# Fitting an antibody to a YafQ family toxin

How can a binder cover greasy side chains when opposite charges lie right among them? That is the problem on this helical face of a type II toxin-antitoxin system YafQ family toxin from Bacteroidota. Burying hydrocarbon is generally favorable, but burying a charge costs energy unless a partner replaces the water around it.

Target sequence: MTPLRKSETETPLHTNLSTIFYQASAVKYRIETPASFTKALKRCLKRGLKYENFEYVVKMLAKSGNLPPKYRQHKLSGKYDGLWECHIQPDWLLIWRQDDEKLVLVMINTGSHSDLF

Starting antibody Fv: VH: QVQLVQSGAEVKKPGASVKVSCETSGYLWGIDSISWVRQAPGHGLEWMGWIHVLVIIPNYAQKLQGRVTMTTDTSTSTAYMELRSLRSDDTAVYYCARLHDFPPFKDYWGQGTLVTVSS VL: DIQMTQSPSSVSASVGDRVTITCRASQGIDDELAWFQHKPGKAPKLLIYAADTLDSGVPSRFSGSGSGTDFTLTISSLQPEDFATYYCQQSKSTRRTFGQGTRLEIK

Modelled complex:
Amino acid sequence: MTPLRKSETETPLHTNLSTIFYQASAVKYRIETPASFTKALKRCLKRGLKYENFEYVVKMLAKSGNLPPKYRQHKLSGKYDGLWECHIQPDWLLIWRQDDEKLVLVMINTGSHSDLF
Amino acid sequence: QVQLVQSGAEVKKPGASVKVSCETSGYLWGIDSISWVRQAPGHGLEWMGWIHVLVIIPNYAQKLQGRVTMTTDTSTSTAYMELRSLRSDDTAVYYCARLHDFPPFKDYWGQGTLVTVSS
Amino acid sequence: DIQMTQSPSSVSASVGDRVTITCRASQGIDDELAWFQHKPGKAPKLLIYAADTLDSGVPSRFSGSGSGTDFTLTISSLQPEDFATYYCQQSKSTRRTFGQGTRLEIK
Repeated sequence: MTPLRKSETETPLHTNLSTIFYQASAVKYRIETPASFTKALKRCLKRGLKYENFEYVVKMLAKSGNLPPKYRQHKLSGKYDGLWECHIQPDWLLIWRQDDEKLVLVMINTGSHSDLF
Repeated sequence: QVQLVQSGAEVKKPGASVKVSCETSGYLWGIDSISWVRQAPGHGLEWMGWIHVLVIIPNYAQKLQGRVTMTTDTSTSTAYMELRSLRSDDTAVYYCARLHDFPPFKDYWGQGTLVTVSS
Repeated sequence: DIQMTQSPSSVSASVGDRVTITCRASQGIDDELAWFQHKPGKAPKLLIYAADTLDSGVPSRFSGSGSGTDFTLTISSLQPEDFATYYCQQSKSTRRTFGQGTRLEIK
């Protein structure tokens, strides 16, 4: 189970500790991964969760902003109002902010239900 | 269009090291995983390992632990594979690849780098 | 690491023949198996993923089946361009492994 990807043409923007990735016109969204997100992701990988499952989901999001139904993509409400969530796999969640004006997805957090709620 | 362009062929003596580069274009460099696969003459394909660029975490085939290092340079979108303490049976064509077994993404392979280890 | 054992190691066949290649995993890998075609001087080419699904642009004469530990690649009517070595690869583990390969020779 292994995802795929495309192109870059721009210099990364300087931001605090975050990594900024630029996309060629073949994908819709640029992905930003703040240091706090990368730390959460590394924690998941140490538990034995497979990076390639995360990679596929994020590449699908970058391409179109949409995931196949099995990932149960939906908006959150309440404290996290305006953020999106999906299930990379059972008990592995991904939370992001979607900016459709700037065409940017900011990876916010990831982990089990108990990690995030 | 996705491209993986590898460094040129190398001739090495036993005991030396080799570092093969793989310059990438046309994809999400920071999110991708870069795999390394080799094939010795008369032998099958051998998966050597991969590196997850975003987190800078490599995973190596068990037989190569301790002799291989996979690294990346984000400024040039280039992945590297270094194999140390070379032996004659390390003579092979070395490929970098972006392996995606799932639509809509496709596998992309570098052109291969022949490394010859001879005394 | 998960061991992948292919059979046969080589096969010689004529154009039009049906060819079957098997792959056995040392432990269950669900459907997380791919088949690659590799010709001398070329990079390996993905044919089948998820055990039974053809990659885009792969001729329909190729098919895959199996789950768990036993998998099969079938070429229903061999063509001259199918001369190659075929490999299975498991992706169940983060440490992927290839089978040892099956060389297909066309008479």

Binder residues carry H: for the heavy chain or L: for the light chain, numbered sequentially along each, while target residues have no prefix. All structures and binding effects here are computed by a model, not measured. Each trial mutates the reference, meaning the best design so far.

## CDR-H3 and CDR-L3

Trial 1. H:Asp101, in CDR-H3, has no lasting contact with the target. What does H:p.Asp101Tyr do?

Result: The mutation is predicted to strengthen binding, and this design becomes the reference. The antibody settles differently, but the tyrosine finds no consistent partner either, so its contacts do not explain the gain.

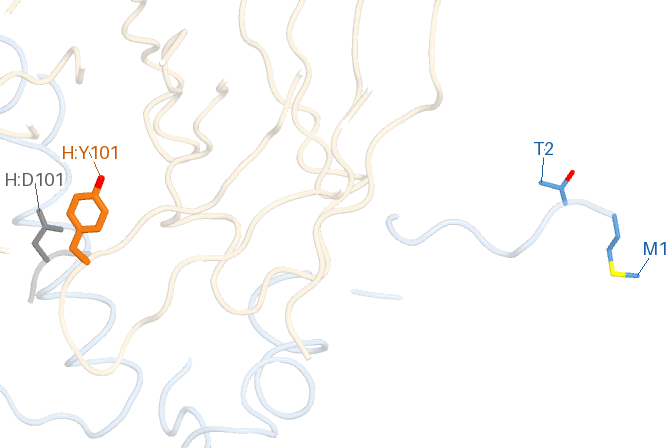
H:p.Asp101Tyr with target Met1 and Thr2; in close-ups the old side chain is gray, the new one orange and the target's residues blue. Dashes in these pictures mark polar contacts in a single prediction; the text counts only contacts that most of the models share.

Trial 2. L:Lys92, in CDR-L3, makes a backbone hydrogen bond to Lys50 in a target loop. How does L:p.Lys92Tyr fare?

Result: The variant is predicted to bind more weakly. The antibody repositions and the tyrosine only grazes Lys50. Losing the hydrogen bond may be the cost, since even a backbone bond depends on how the side chain lets its loop sit.

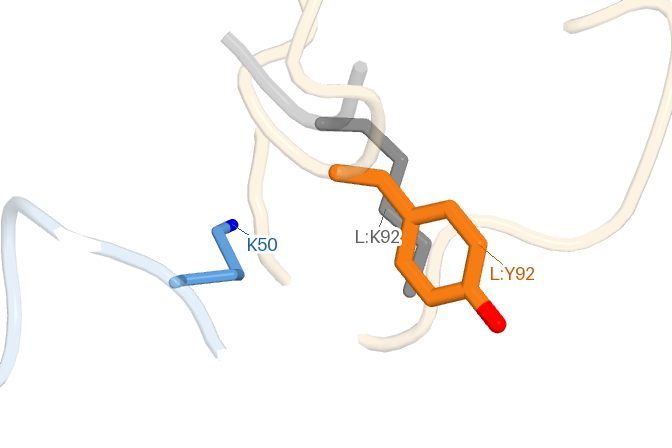
L:p.Lys92Tyr with target Lys50.

## The heavy-chain loops and their light-chain neighbors

Trial 3. In CDR-H1, H:Tyr27 rests against Ile20 and Phe21, H:Gly30 brushes Leu13, and H:Ser33 hydrogen-bonds to Glu55. What follows from combining H:p.Tyr27Ser, H:p.Gly30Arg and H:p.Ser33Tyr?

Result: By the model, this design is far less likely to bind, and it cannot be placed reliably. Removing one ring while adding bulk at two small positions may disrupt the loop, but no single mutation can be blamed.

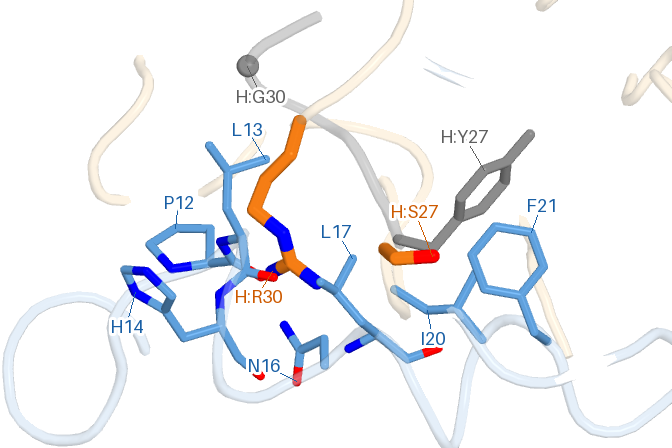
H:p.Tyr27Ser and H:p.Gly30Arg, laid onto the earlier design's pose, with target residues including Leu13, Ile20 and Phe21.

Trial 4. H:Ile31 lies against Glu55 and Val58 and makes a backbone hydrogen bond to Tyr51. Does its isomer, introduced by H:p.Ile31Leu, behave differently?

Result: Predicted binding is essentially unchanged, and the reference stays. In an adjusted pose, leucine keeps the Tyr51 bond and touches Val58 and Lys59, while H:Tyr27 reaches Val27. Either aliphatic shape seems to serve.

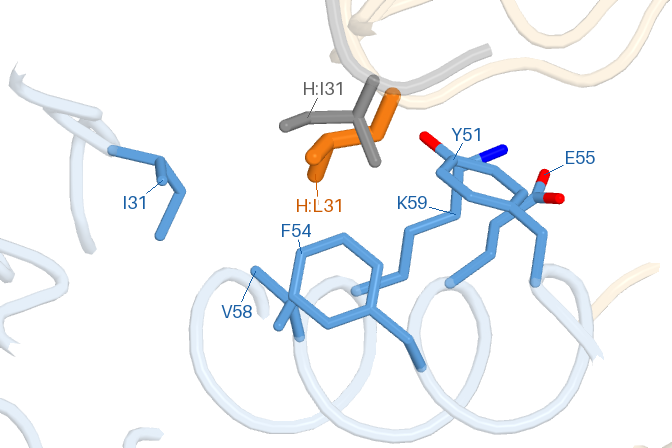
H:p.Ile31Leu with target residues including Tyr51, Glu55, Val58 and Lys59.

Trial 5. H:Gly26 has no regular partner, H:Phe105 in CDR-H3 covers Tyr56, Lys59 and Met60, and L:Lys92 bonds to Lys50. What happens with H:p.Gly26Trp, H:p.Phe105Ile and L:p.Lys92His?

Result: The set is predicted to weaken binding greatly. As the antibody moves, tryptophan meets Tyr22, H:Ile57 meets Lys42 and histidine keeps the Lys50 bond, but H:Ile105 touches only Lys59. Giving up coverage with no new polar pairing may contribute, though the three effects cannot be separated.

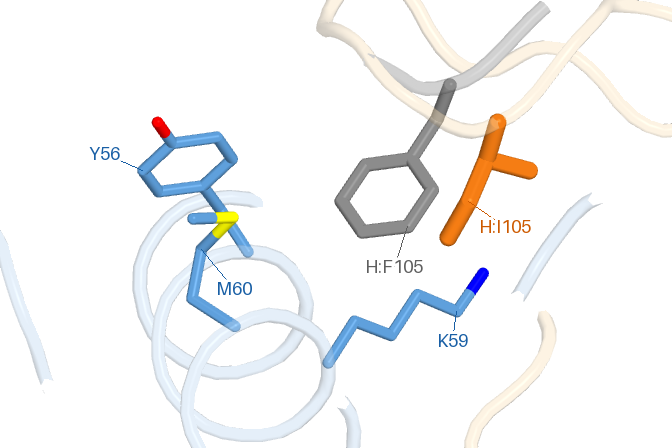
H:p.Phe105Ile with target Tyr56, Lys59 and Met60.

Trial 6. H:Ser33 hydrogen-bonds to Glu55, close to the equally acidic Glu52. What is the effect of H:p.Ser33Arg?

Result: Much weaker binding is predicted. Arginine does form salt bridges with both glutamates, but the complex rearranges: H:Trp50 leaves Glu52, and H:Pro103 loses its backbone hydrogen bond to Tyr56. New H:Phe102 contacts with Glu55 and Lys59 do not compensate. The position probably has room only for a small residue, which would also fit the tyrosine in trial 3.

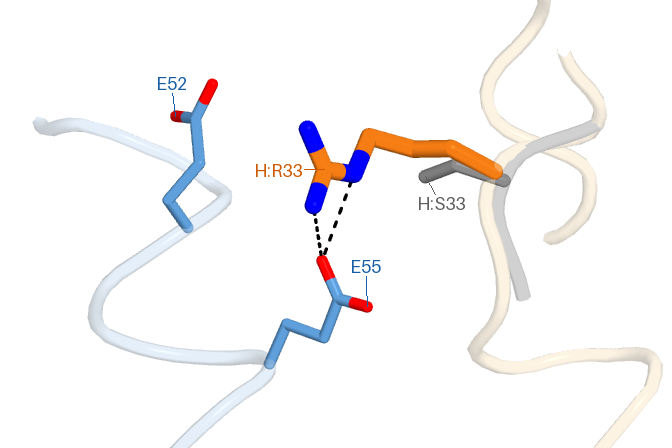
H:p.Ser33Arg with target Glu52 and Glu55, the old binder laid onto the new pose.

Trial 7. H:Val55, in CDR-H2, nestles among Leu41, Lys42, Leu45 and Tyr51. H:p.Val55Ile adds one carbon; what does that change?

Result: The model makes this variant less likely to bind. Isoleucine retains only Lys42, and the displaced binder brings H:Leu54 against Thr38. Valine apparently fills this largely hydrophobic hollow already, so a longer branch may push the loop out.

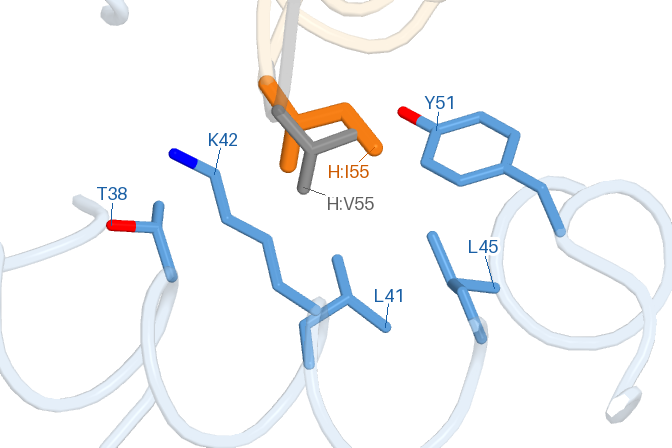
H:p.Val55Ile with target Thr38, Leu41, Lys42, Leu45 and Tyr51.

Trial 8. H:Gly30 skims Leu13, H:Phe105 spans Tyr56, Lys59 and Met60, and L:Lys92 holds Lys50 through a backbone bond. How do H:p.Gly30Arg, H:p.Phe105Leu and L:p.Lys92Met perform together?

Result: Together they are predicted to weaken binding sharply. In the altered pose, arginine hardly reaches Tyr51, leucine keeps Tyr56 and Lys59 but drops Met60, and methionine loses the Lys50 bond. H:Pro104 also parts from Lys63. These scattered losses plausibly add up.

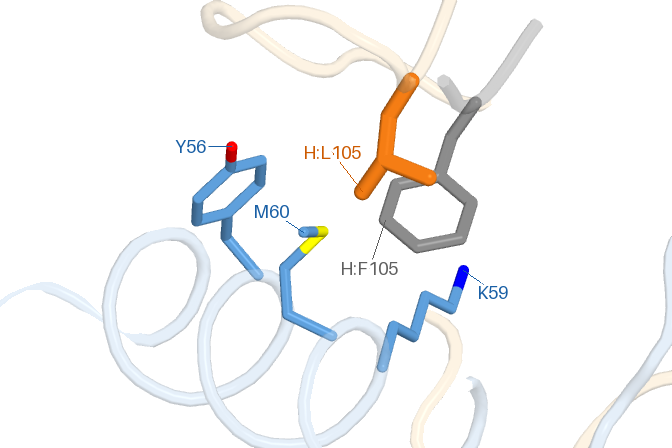
H:p.Phe105Leu with target Tyr56, Lys59 and Met60.

Trial 9. H:Tyr27 contacts Ile20 and Phe21, H:Ile31 engages Tyr51, Glu55 and Val58, and H:Pro104 sits against Met60 and Lys63. What comes of H:p.Tyr27Leu, H:p.Ile31Tyr and H:p.Pro104Leu?

Result: The design is far less likely to bind, by the model, and no trustworthy arrangement emerges. A ring at H:31 could crowd the target helix, and replacing proline could loosen CDR-H3, but neither idea is tested separately here.

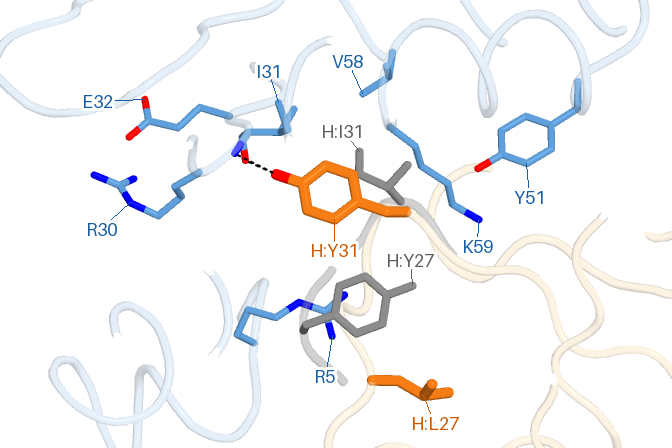
H:p.Ile31Tyr and H:p.Tyr27Leu with target residues including Ile31, Tyr51, Val58 and Lys59.

## Around Glu55 and Lys59

Trial 10. H:Asp32 forms a salt bridge with Lys59 but lies near the like-charged Glu55. H:His100 touches Glu55 and Tyr56, and L:Ser91 makes a backbone hydrogen bond to Lys50. What is the net effect of H:p.Asp32Ser, H:p.His100Ser and L:p.Ser91Tyr?

Result: This combination is predicted to bind more tightly and becomes the reference. H:Ser32 hydrogen-bonds to Lys59, H:Ser100 has no persistent contact, and L:Tyr91 only brushes Lys50. With the binder reseated, H:Tyr27 gains Val27 and H:Phe105 gains Lys63, while H:Ile31 leaves Glu55. A neutral hydroxyl at H:32 may help by engaging Lys59 without repelling Glu55, though the credit belongs to the set.

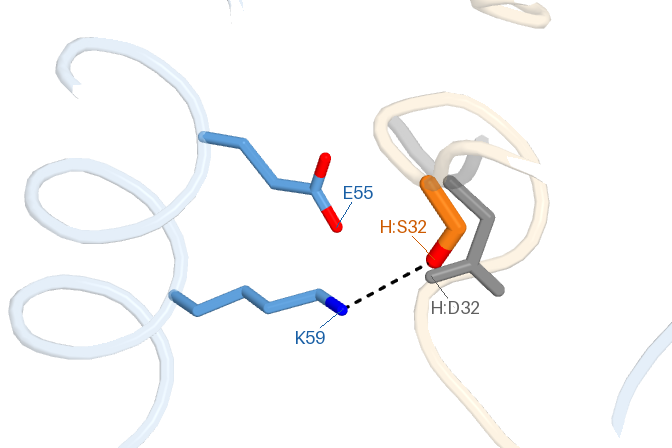
H:p.Asp32Ser with target Glu55 and Lys59.

## Around Tyr51 and Glu52

Trial 11. In CDR-H2, H:His52 leans on Tyr51, and H:Leu54 on Thr33, Tyr51 and Phe54. L:Arg96 forms a salt bridge with Glu52. How does the interface respond to H:p.His52Val, H:p.Leu54Asn and L:p.Arg96His?

Result: A large loss of binding is predicted. Valine still meets Tyr51, but asparagine only skims Thr33 and Thr38, and histidine scarcely reaches Glu52. The binder moves, picking up contacts with Phe54, Tyr51 and Thr38 but losing others, including the bond from H:Ser33 to Glu55. A polar amide probably suits the aromatic patch poorly, and the shorter, mostly neutral histidine is an unlikely substitute for arginine. Either may contribute.

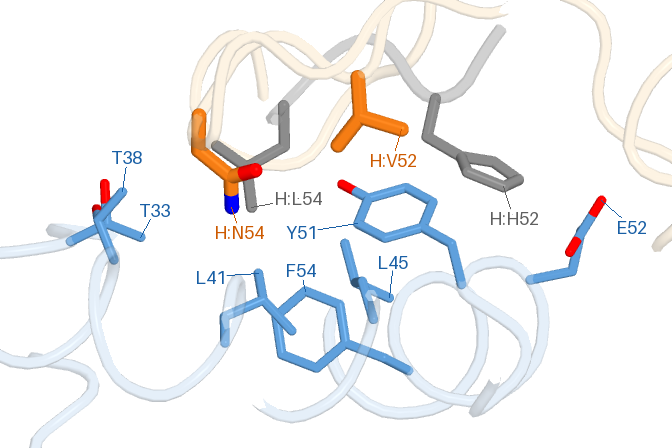
H:p.Leu54Asn and H:p.His52Val with target residues including Thr33, Thr38, Tyr51 and Phe54.

## CDR-H1 and the Tyr56 to Lys63 stretch

Trial 12. H:Tyr27 touches Val27, H:Trp29 has no stable target contact, and H:Phe102 lies against Tyr56. What do H:p.Tyr27Phe, H:p.Trp29Thr and H:p.Phe102Trp bring?

Result: Binding becomes far less likely, by the model, which finds no dependable placement. H:Trp29 might support its own loop, or the larger ring at H:102 might not fit, but there are no reliable new contacts to judge by.

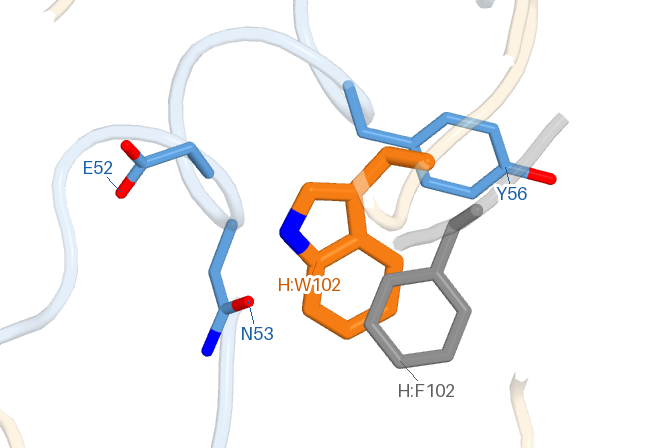
H:p.Phe102Trp with target Glu52, Asn53 and Tyr56.

Trial 13. H:Gly30 now lacks a consistent partner, H:Phe102 contacts Tyr56, and H:Phe105 covers Tyr56, Lys59, Met60 and Lys63. Where do H:p.Gly30His, H:p.Phe102Lys and H:p.Phe105Glu lead?

Result: The three are predicted to strengthen binding and are carried into a new reference. Histidine lies against the target's Ile31 and hydrogen-bonds to its backbone, lysine keeps the Tyr56 contact, and glutamate forms a salt bridge with Lys59. As the binder adjusts, H:Ser33 adds a backbone bond to Glu55 and H:Pro104 reaches Tyr56. Unlike isoleucine or leucine at H:105, glutamate offers a charge pair in exchange for lost coverage. That may help, but its share is not isolated.

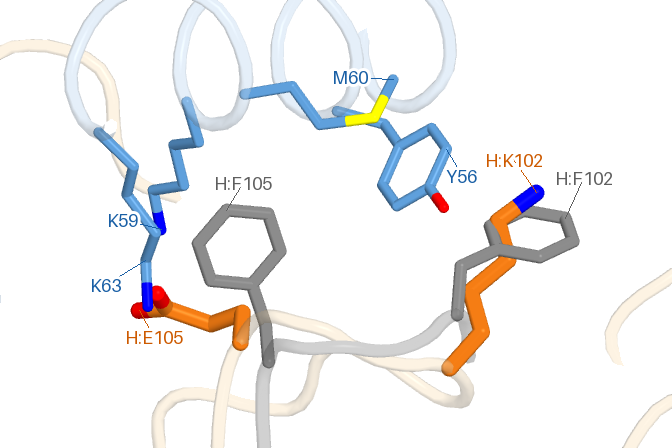
H:p.Phe105Glu and H:p.Phe102Lys with target Tyr56, Lys59, Met60 and Lys63.

Trial 14. H:Tyr27 rests against Val27 in a target loop. What does H:p.Tyr27Leu do by itself?

Result: The model sees about the same binding, so tyrosine stays. Leucine preserves the Val27 contact, while H:Glu105 comes near the like-charged Glu55. A ring seems unnecessary here, which points toward the other mutations in trial 9, although that reference differed.

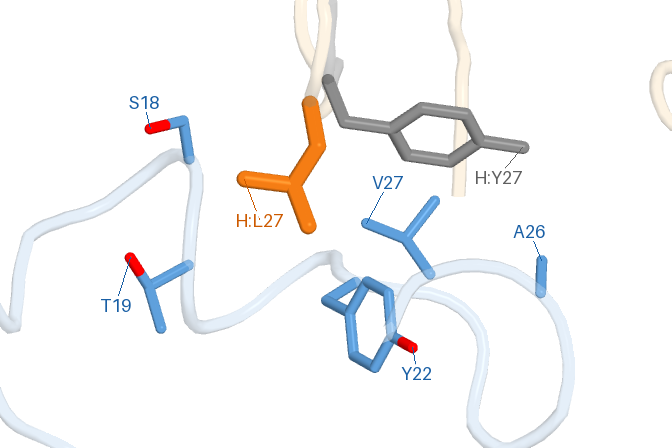
H:p.Tyr27Leu with target residues including Tyr22, Ala26 and Val27.

Trial 15. H:Ile31 bonds to Tyr51 and touches Val58 and Lys59, H:Pro104 meets Tyr56, Met60 and Lys63, and L:Ser93 grazes Lys50. What results from H:p.Ile31Pro, H:p.Pro104Leu and L:p.Ser93Arg?

Result: The variant is predicted to bind far more weakly, and its position on the target is uncertain. Proline could distort CDR-H1, leucine could relax CDR-H3, and arginine could repel Lys50; the trial cannot distinguish these possibilities.

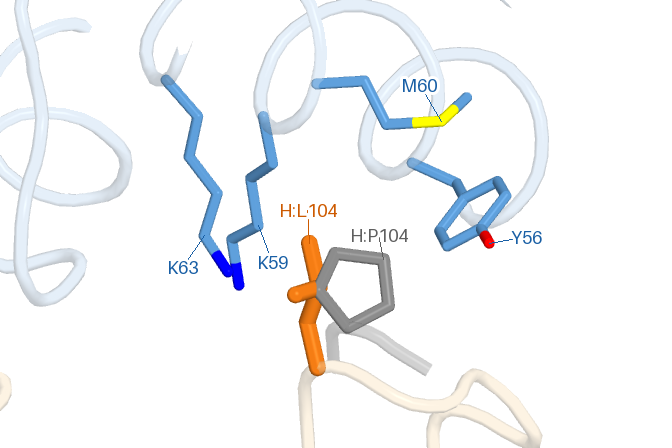
H:p.Pro104Leu with target Tyr56, Lys59, Met60 and Lys63.

Trial 16. H:Pro104 fits against Tyr56, Met60 and the positively charged Lys63. How does H:p.Pro104Glu compare?

Result: This mutation is predicted to weaken binding. Glutamate makes only glancing contact with Lys63 and no salt bridge. H:Lys102 gains a hydrogen bond to Asn53, and H:Pro103 and H:Glu105 pack against Tyr56, but H:Ile31 leaves Lys59, H:Trp50 leaves Glu52, and H:Ser33 loses its backbone bond to Glu55. Proline's compact, rigid ring probably matters, consistent with both leucine-containing variants at this position.

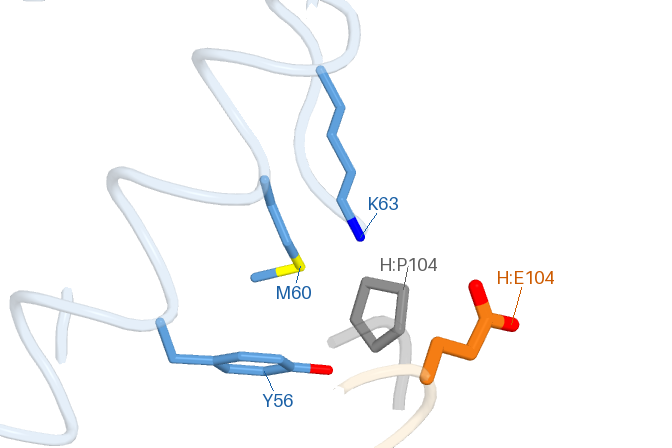
H:p.Pro104Glu with target Tyr56, Met60 and Lys63.

## The whole interface

The best design comes from trial 13 and is predicted to bind far more tightly than the start, with a confidently modelled interface. It carries H:p.Gly30His, H:p.Asp32Ser, H:p.His100Ser, H:p.Asp101Tyr, H:p.Phe102Lys, H:p.Phe105Glu and L:p.Ser91Tyr.

Final sequence: VH: QVQLVQSGAEVKKPGASVKVSCETSGYLWHISSISWVRQAPGHGLEWMGWIHVLVIIPNYAQKLQGRVTMTTDTSTSTAYMELRSLRSDDTAVYYCARLSYKPPEKDYWGQGTLVTVSS VL: DIQMTQSPSSVSASVGDRVTITCRASQGIDDELAWFQHKPGKAPKLLIYAADTLDSGVPSRFSGSGSGTDFTLTISSLQPEDFATYYCQQYKSTRRTFGQGTRLEIK

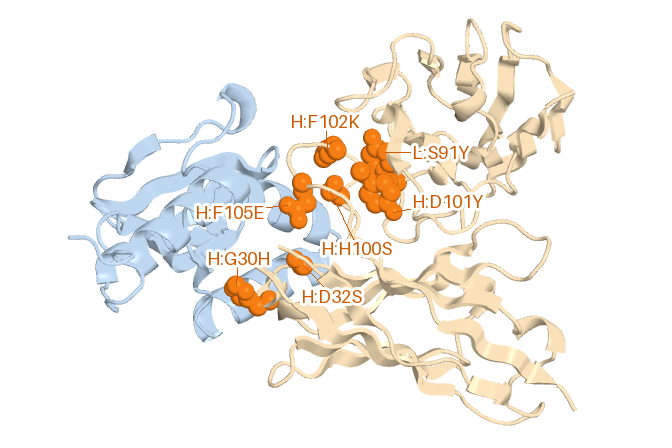
The whole final complex, with the target pale blue, the binder pale orange and side chains that differ from the start as orange spheres.

The predictions favor closely fitted nonpolar side chains on the target's hydrophobic patches: valine at H:55 by Leu41, Leu45 and Tyr51, leucine at H:54 by Phe54, isoleucine or leucine at H:31 by Val58, and proline at H:104 by Tyr56 and Met60. Val27 accepts tyrosine or leucine at H:27.

For the charges, the favored design offers a small hydroxyl at H:33 to Glu55, serine at H:32 and glutamate at H:105 to Lys59, and arginine at L:96 to Glu52. It also keeps the backbone bond from L:Lys92 to Lys50 and bonds H:His30 to the backbone of the target's Ile31. The support for H:30, H:32, H:54, H:105 and L:96 comes only from combined mutations.

The predictions argue against extra bulk at H:33 or H:55, tyrosine at L:92, and replacing the proline at H:104. A complementary charge appears useful only where it fits without dislodging the contacts around it.